The target is a HicA family toxin from a type II toxin-antitoxin system of Pseudomonadales: MKFSSDKDINRFAKHLVRHGWRFKQGRKHGKLLPPESPEMVVIPSTPSKKRALQEMESTVKRIACRG

The starting binder is an antibody Fv: VH: EVQLVESGGGLVQPGGSLRLSCAASGFTLSDYNMNWVRQAPGKGLEWVGEITSENQDSTTHYAESVKGRFTISRDDSKNSLYLQMNSLKTEDTAVYYCARQPPLGPGRRRKRYNDGPWGQGTTVTVSS VL: DIVMTQTPLSLSVTPGQPASISCKSSQSLSEYFLYSYLNWVLQKPGQSPQRLIYEASNRLSGVPDRFSGSGSGTDFTLKISRVEAEDVGVYYCMQDLDLLTFGQGTKLEIK

Predicted structure:
Amino acid sequence: MKFSSDKDINRFAKHLVRHGWRFKQGRKHGKLLPPESPEMVVIPSTPSKKRALQEMESTVKRIACRG
Amino acid sequence: EVQLVESGGGLVQPGGSLRLSCAASGFTLSDYNMNWVRQAPGKGLEWVGEITSENQDSTTHYAESVKGRFTISRDDSKNSLYLQMNSLKTEDTAVYYCARQPPLGPGRRRKRYNDGPWGQGTTVTVSS
Amino acid sequence: DIVMTQTPLSLSVTPGQPASISCKSSQSLSEYFLYSYLNWVLQKPGQSPQRLIYEASNRLSGVPDRFSGSGSGTDFTLKISRVEAEDVGVYYCMQDLDLLTFGQGTKLEIK
Repeated sequence: MKFSSDKDINRFAKHLVRHGWRFKQGRKHGKLLPPESPEMVVIPSTPSKKRALQEMESTVKRIACRG
Repeated sequence: EVQLVESGGGLVQPGGSLRLSCAASGFTLSDYNMNWVRQAPGKGLEWVGEITSENQDSTTHYAESVKGRFTISRDDSKNSLYLQMNSLKTEDTAVYYCARQPPLGPGRRRKRYNDGPWGQGTTVTVSS
Repeated sequence: DIVMTQTPLSLSVTPGQPASISCKSSQSLSEYFLYSYLNWVLQKPGQSPQRLIYEASNRLSGVPDRFSGSGSGTDFTLKISRVEAEDVGVYYCMQDLDLLTFGQGTKLEIK
């Protein structure tokens, strides 16, 4: 399944899904939902290359380290 | 707590069939990628195959050594994983374990849960 | 598949002496900066495998502090500062980044 036209974002999203995250397609963009948490991570629809992945990774790190 | 309990092992002749079971508790099995791992006598641990989560369409992948002979399936009503083994060979003799792909997220911080392959396993002996 | 290569495949150690086991992976296990997807596992004689170290360096509860893990990327090390008789068994590295694959094992024996 393809989650983003950006290769690095797509690879990261695939990794999260393999590790228990769920994917939901929204109107404008896809969303990734972590295991056992109400939070969502939005997959950028038109990312600036460097900043978008870094922001996504930072959000995931914050969620993964919680608890 | 996360627990995985394997069963269904036994003695079987070459060419025979056997079905192993893995009962999961403490989590919904279909939400995660699940794996079978085995260990032949005096040998190391070897990955056998996986079934992906329902969210990934429950696709299966197998080690080359078992491809075409083994089938992984899941029964959500029993929260159980299965390994159907056909055309068994003496080299399939091993202890078989099930294991959950560890999730990435808040639950990963739990130091004491048992995702496998750390349980007792179930022993399969293929001998003429 | 991610290939895991351990060295040495066997060790014979005098009690009280250190031991060191190396594990190399065919792909980085630390690529996503979040975690090193590397585990160390011990199988004592006649027992099921048990996990000692997760995320390359974190000991599970009840694991003695003489066990330490280190490394990142493709190179990882397990060290035992002072080997004791109950440490005998086979040590495996295992990656959990993609599927579950294992090193060949390192048999630790007491001289």

The site centres on a target helix carrying Phe12, His15, Arg18 and His19, followed by Gly20 and Trp21. It extends to the Pro35 loop and a helix running through Glu57, Lys61 and Ala64. Binder residues are marked VH or VL and numbered sequentially along each chain; unmarked residues are the target's. Every structure and binding effect here is computed, not measured.

## Round 1: CDR-H1

VH Tyr32Ile replaces a ring that rests against Gly20. The variant is predicted to reduce affinity. Isoleucine makes no lasting contact, and VL Leu34 loses Phe12. The shorter, branched side chain probably cannot reach the glycine.

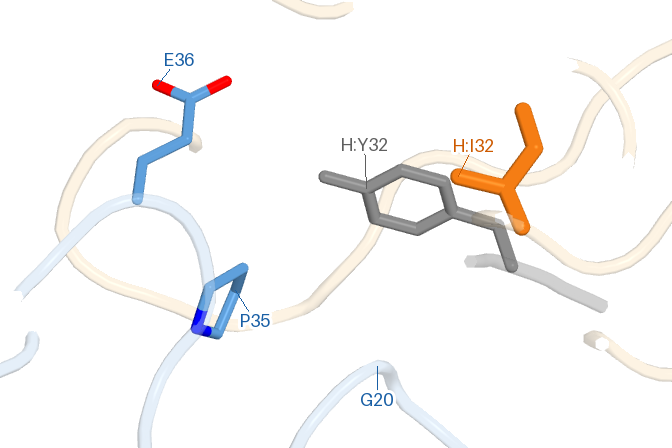
VH Tyr32Ile, with the old side chain gray, the new one orange, and target Gly20, Pro35 and Glu36 blue. Dashes in these pictures mark polar contacts in a single prediction; the discussion ignores those that don't recur across predictions.

## Round 2: CDR-H3 and CDR-L3

VH Arg109Lys and VL Asp96Gly alter marginal contacts: the arginine grazes Ala64, Cys65 and Gly67, the aspartate His19. The pair is unfavorable for modelled binding. Lysine holds no contact, although the glycine backbone hydrogen-bonds to His19 and VH Tyr113 meets Glu36. These contacts do not explain the decline.

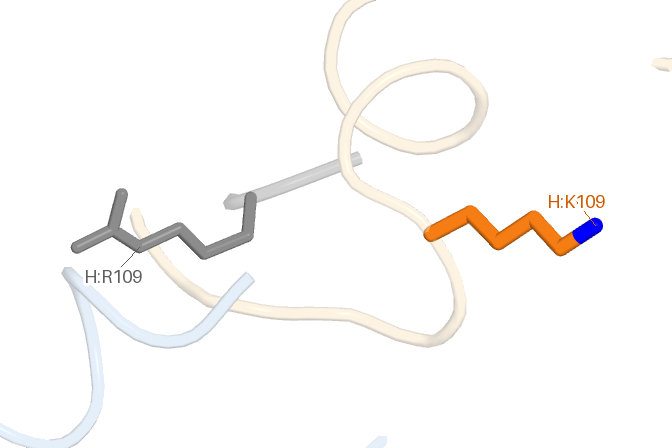
VH Arg109Lys, with the parent overlaid on the new pose and no target residue close enough to draw.

## Round 3: CDR-H1

VH Tyr32Phe removes only the hydroxyl from the ring lying on Gly20. The prediction places it below the parent. The Gly20 contact and the salt bridge between VL Asp98 and Arg18 disappear, while VH Asn33, VH Asn55 and VH Gln56 gain hydrogen bonds to the target backbone. The hydroxyl may help seat the ring.

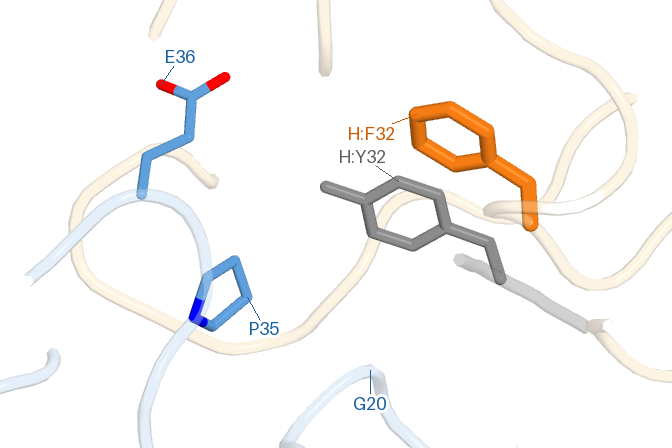
VH Tyr32Phe beside target Gly20, Pro35 and Glu36.

## Round 4: CDR-H3 and CDR-L3

VH Gly105Asp changes a residue brushing Ala64, and VL Leu97Gln one whose backbone hydrogen-bonds to His19. Predicted binding is down. Aspartate skims Pro35, while glutamine loses the hydrogen bond and sits loosely by His15, Arg18 and His19. That loss may matter, but either mutation could be responsible.

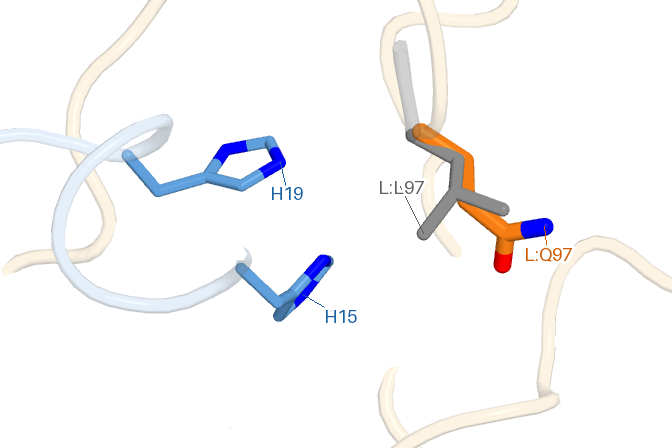
VL Leu97Gln beside target His15 and His19.

## Round 5: CDR-H3 and CDR-L1

VH Leu104Lys comes with VL Tyr32Arg. The leucine lies against His19 and hydrogen-bonds through its backbone to His19 and Trp21; the tyrosine covers Phe12 and His15. Swapped into the parent, they impair computed binding. Lysine preserves the leucine's contacts, but arginine finds no stable partner. VL Leu34 also loses Phe12, VH Tyr32 loses Gly20, and the VL Asp98 salt bridge breaks. A flexible cation probably suits this aromatic patch less than a ring does.

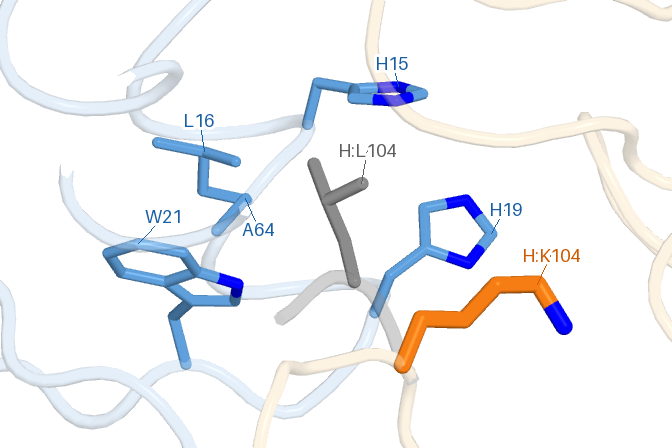
VH Leu104Lys among target His15, Leu16, His19, Trp21 and Ala64.

## Round 6: CDR-L1

VL Phe33Pro removes a ring that leans on Glu57. This is an affinity-reducing mutation in the model. Proline has no steady contact, though VH Asn33, VH Pro106 and VH Arg110 pick up Arg18, Pro34 and Glu36, respectively. Its constrained backbone may suit the loop poorly.

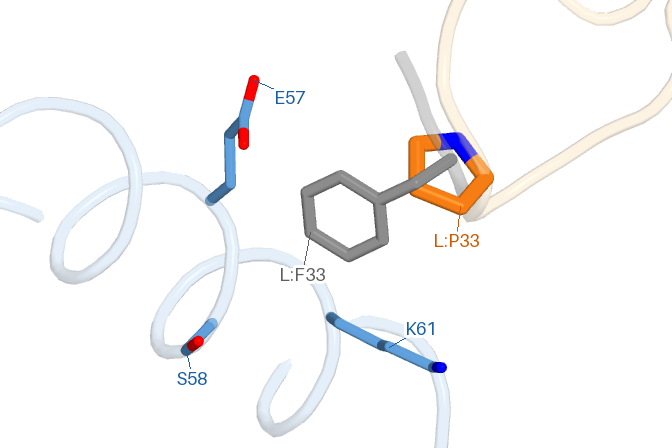
VL Phe33Pro near target Glu57, Ser58 and Lys61.

## Round 7: CDR-L1 and CDR-L3

VL Phe33Met replaces the same ring on Glu57, and VL Leu97Lys alters a residue whose backbone bonds to His19. Together they are predicted to be unfavorable for binding. Lysine keeps that bond, but methionine leaves Glu57 and VH Tyr32 leaves Gly20. The lost packing may outweigh new hydrogen bonds from VH Asn33 and VH Asn55.

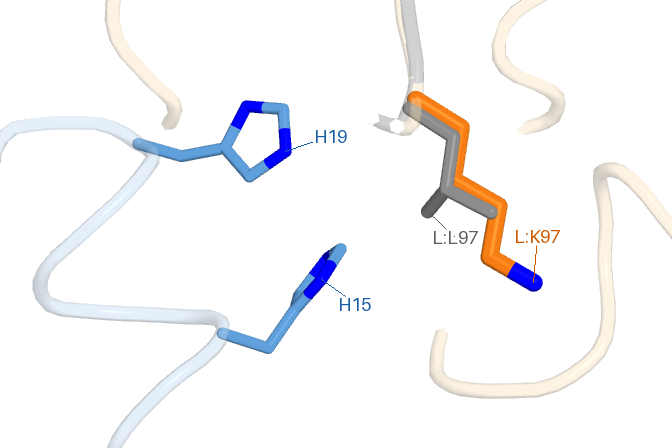
VL Leu97Lys beside target His15 and His19.

## Round 8: CDR-H2 and CDR-L1

VH Asn55Asp changes a residue loosely adjoining Val17 and Trp21 to Phe23. VL Tyr37Asp removes a side chain that hydrogen-bonds to His15 and presses against His15 and His19. The pair ranks far below the parent in predicted binding. No reliable pose emerges, so new contacts are unknown. Uncovering the histidines is a plausible cause, as is the added negative charge.

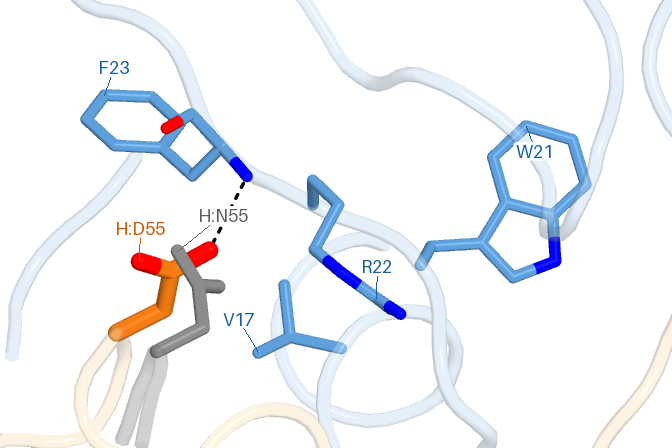
VH Asn55Asp with target Val17, Trp21, Arg22 and Phe23.

## Round 9: CDR-H3 and CDR-L1

VH Gly105Tyr adds bulk where glycine grazes Ala64, and VL Tyr32Asp takes the ring off Phe12 and His15. Computed binding is sharply down. The binder cannot be placed with confidence. Crowding in CDR-H3, lost aromatic packing or both could account for this.

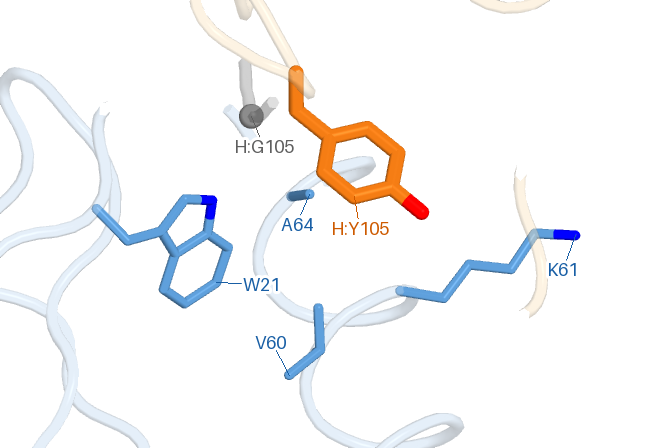
VH Gly105Tyr with target Trp21, Val60, Lys61 and Ala64.

## Round 10: CDR-H3

VH Arg109Leu removes a charge that brushes Ala64, Cys65 and Gly67. In the parent, it leaves predicted binding about the same and is not carried forward. Leucine makes no persistent contact, and VL Leu34 loses Phe12. The arginine's charge appears dispensable.

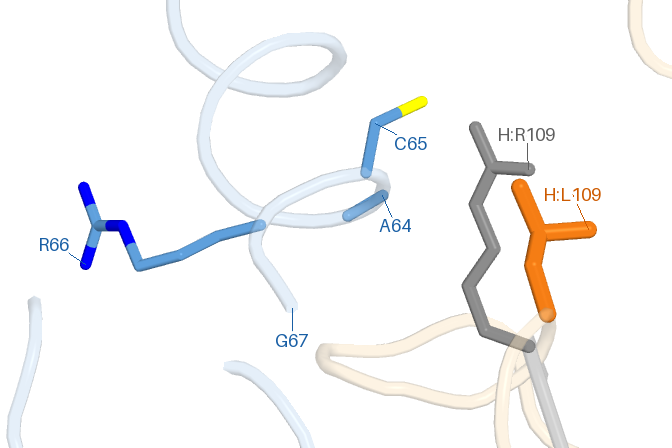
VH Arg109Leu near target Ala64, Cys65, Arg66 and Gly67.

## Round 11: CDR-H2

VH Glu50Trp replaces a salt-bridge partner of Arg18. The variant is expected to lower affinity. Tryptophan lies against Arg18 and new packing appears at Val60 and Ala64, while VL Leu34 loses Phe12. A ring on the arginine seems a poor substitute for an opposite charge.

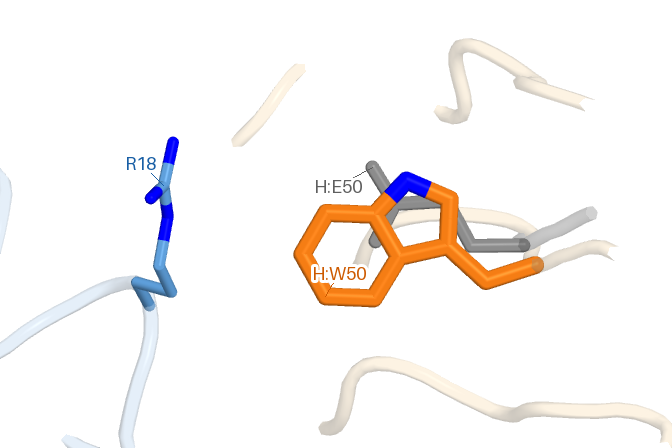
VH Glu50Trp beside target Arg18.

## Round 12: CDR-H3 and CDR-L1

VH Leu104Tyr enlarges the residue holding His19 and Trp21, while VL Phe33Pro takes the ring off Glu57. The combination is unfavorable for predicted binding. Tyrosine retains the leucine's contacts, and proline only grazes Lys61. Despite some gains elsewhere, VH Tyr32 loses Gly20, VL Leu34 loses Phe12, and the VL Asp98 salt bridge breaks. The proline already fares worse alone, so the tyrosine's effect is unclear.

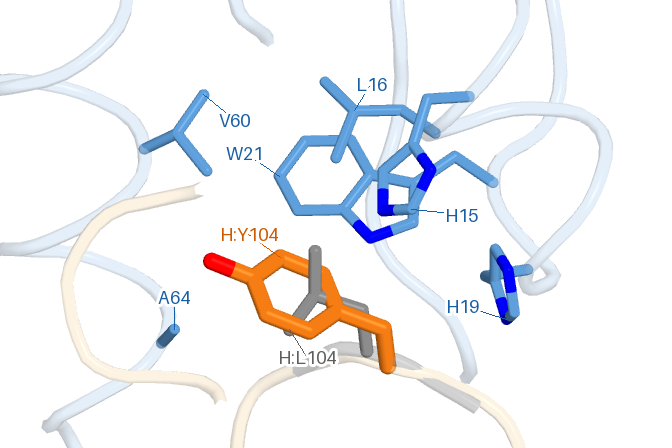
VH Leu104Tyr among target His15, Leu16, His19, Trp21, Val60 and Ala64.

## Round 13: CDR-H3

VH Gly105Pro stiffens the loop where it skims Ala64. Modelling places it below the parent. Proline brushes Pro35, and backbone bonds form from VH Gly107 to Ala64 and VL Asp96 to His19. However, VL Leu34 loses Phe12, VL Leu97 its His19 bond, and VL Asp98 its salt bridge. Glycine's flexibility may help both chains settle together.

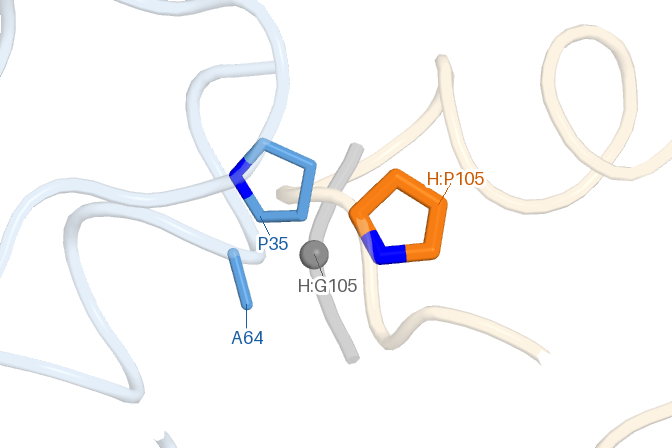
VH Gly105Pro near target Pro35 and Ala64.

## Round 14: CDR-H2 and CDR-L1

VH Asn55Ile replaces a loose neighbour of Val17 and Trp21 to Phe23, and VL Phe33Lys replaces the ring on Glu57. Predicted binding is up, and this variant becomes the parent. Isoleucine settles against Met1 and Phe23, lysine lightly touches Glu57 and Lys61, and VH Leu104 gains Ala64. New hydrophobic packing is a likely reason, although lysine may also complement Glu57; neither mutation is tested alone.

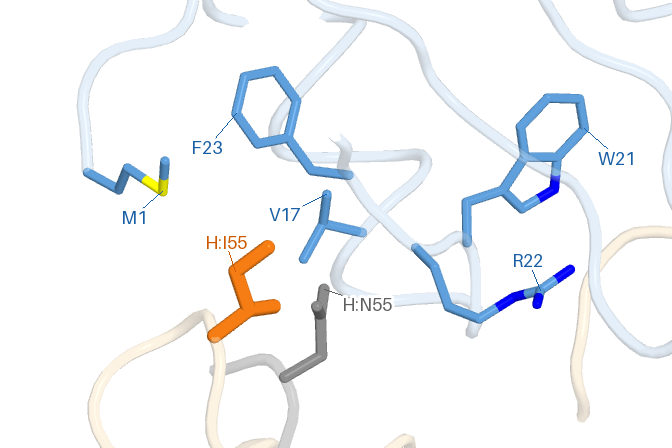
VH Asn55Ile among target Met1, Val17, Trp21, Arg22 and Phe23.

## Round 15: CDR-H1

VH Tyr32Pro removes the ring over Gly20. Introduced into the new parent, it impairs modelled binding. Proline makes no lasting contact, while VH Tyr113 gains packing and a hydrogen bond with Glu36. As with isoleucine and phenylalanine here, losing Gly20 probably contributes.

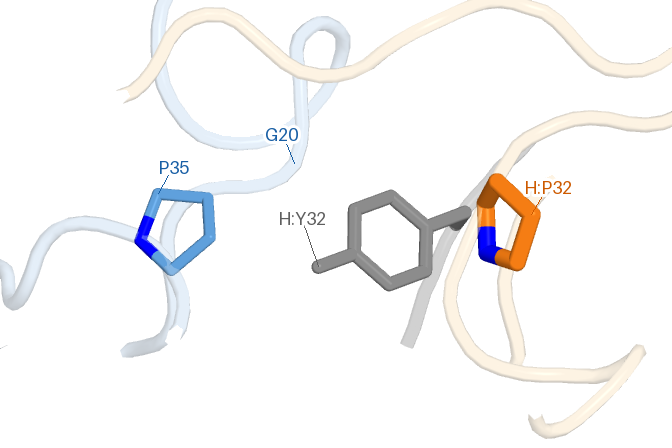
VH Tyr32Pro near target Gly20 and Pro35.

## Round 16: CDR-H1

VH Asn33Lys lengthens a residue in slight contact with Arg18. The variant is predicted to reduce affinity greatly. It yields no trustworthy pose. Lysine might repel Arg18 or compete for its acidic partners.

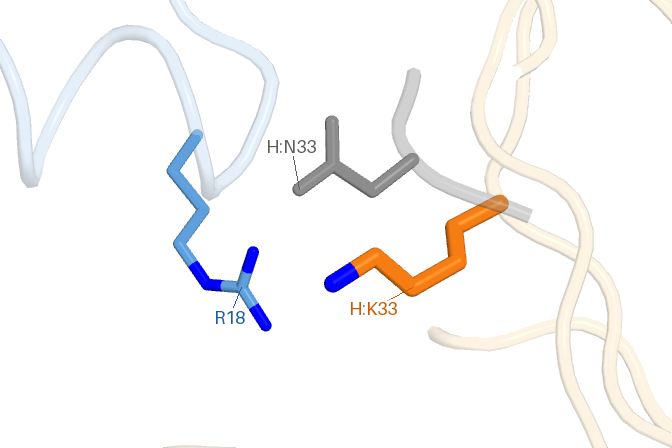
VH Asn33Lys with target Arg18.

## Round 17: CDR-L1

VL Tyr35Ile replaces a residue that, in the current parent, hydrogen-bonds to the Ala64 backbone and rests on Ala64 and Cys65. The mutation is favorable for computed binding and is kept. Isoleucine merely grazes Cys65, and VH Leu104 stops packing against His19. The contacts do not explain the gain.

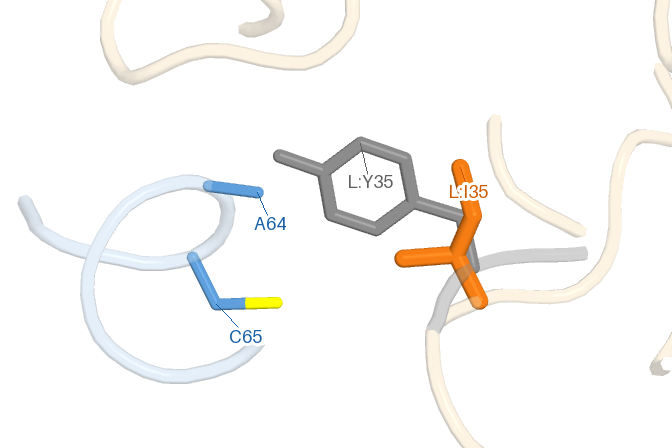
VL Tyr35Ile beside target Ala64 and Cys65.

## The resulting design

The best design carries VH Asn55Ile, VL Phe33Lys and VL Tyr35Ile: VH: EVQLVESGGGLVQPGGSLRLSCAASGFTLSDYNMNWVRQAPGKGLEWVGEITSEIQDSTTHYAESVKGRFTISRDDSKNSLYLQMNSLKTEDTAVYYCARQPPLGPGRRRKRYNDGPWGQGTTVTVSS VL: DIVMTQTPLSLSVTPGQPASISCKSSQSLSEYKLISYLNWVLQKPGQSPQRLIYEASNRLSGVPDRFSGSGSGTDFTLKISRVEAEDVGVYYCMQDLDLLTFGQGTKLEIK

It is predicted to bind far better than the starting design, with moderate confidence in the modelled interface.

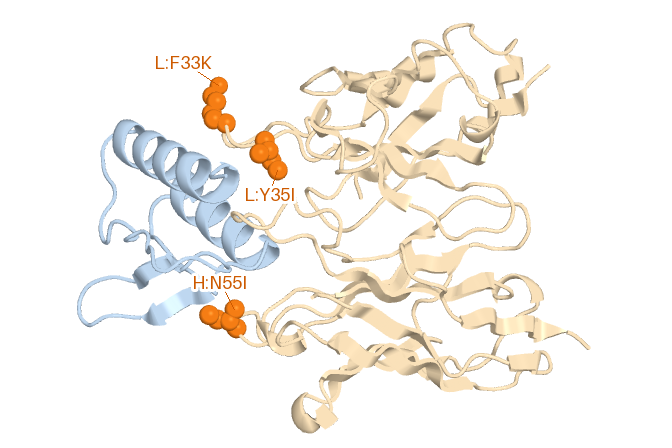
The final complex, with the target pale blue, the binder pale orange and the mutated side chains as orange spheres.

The predictions favor acidic partners for Arg18 at VH Glu50 and VL Asp98, and tyrosines at VH 32 over Gly20, VL 32 over Phe12 and His15, and VL 37 against His15 and His19. Evidence for the VL tyrosines comes only from paired mutations. VH Leu104 and VL Leu97 hold His19 through backbone bonds, which some other side chains also allow.

Around this core, the predictions favor hydrophobic isoleucine at VH 55 against Phe23 together with lysine at VL 33, and isoleucine over tyrosine at VL 35. They argue against positive charge at VH 33 beside Arg18, proline at VH 32 or VL 33, and giving up the small, flexible glycine at VH 105.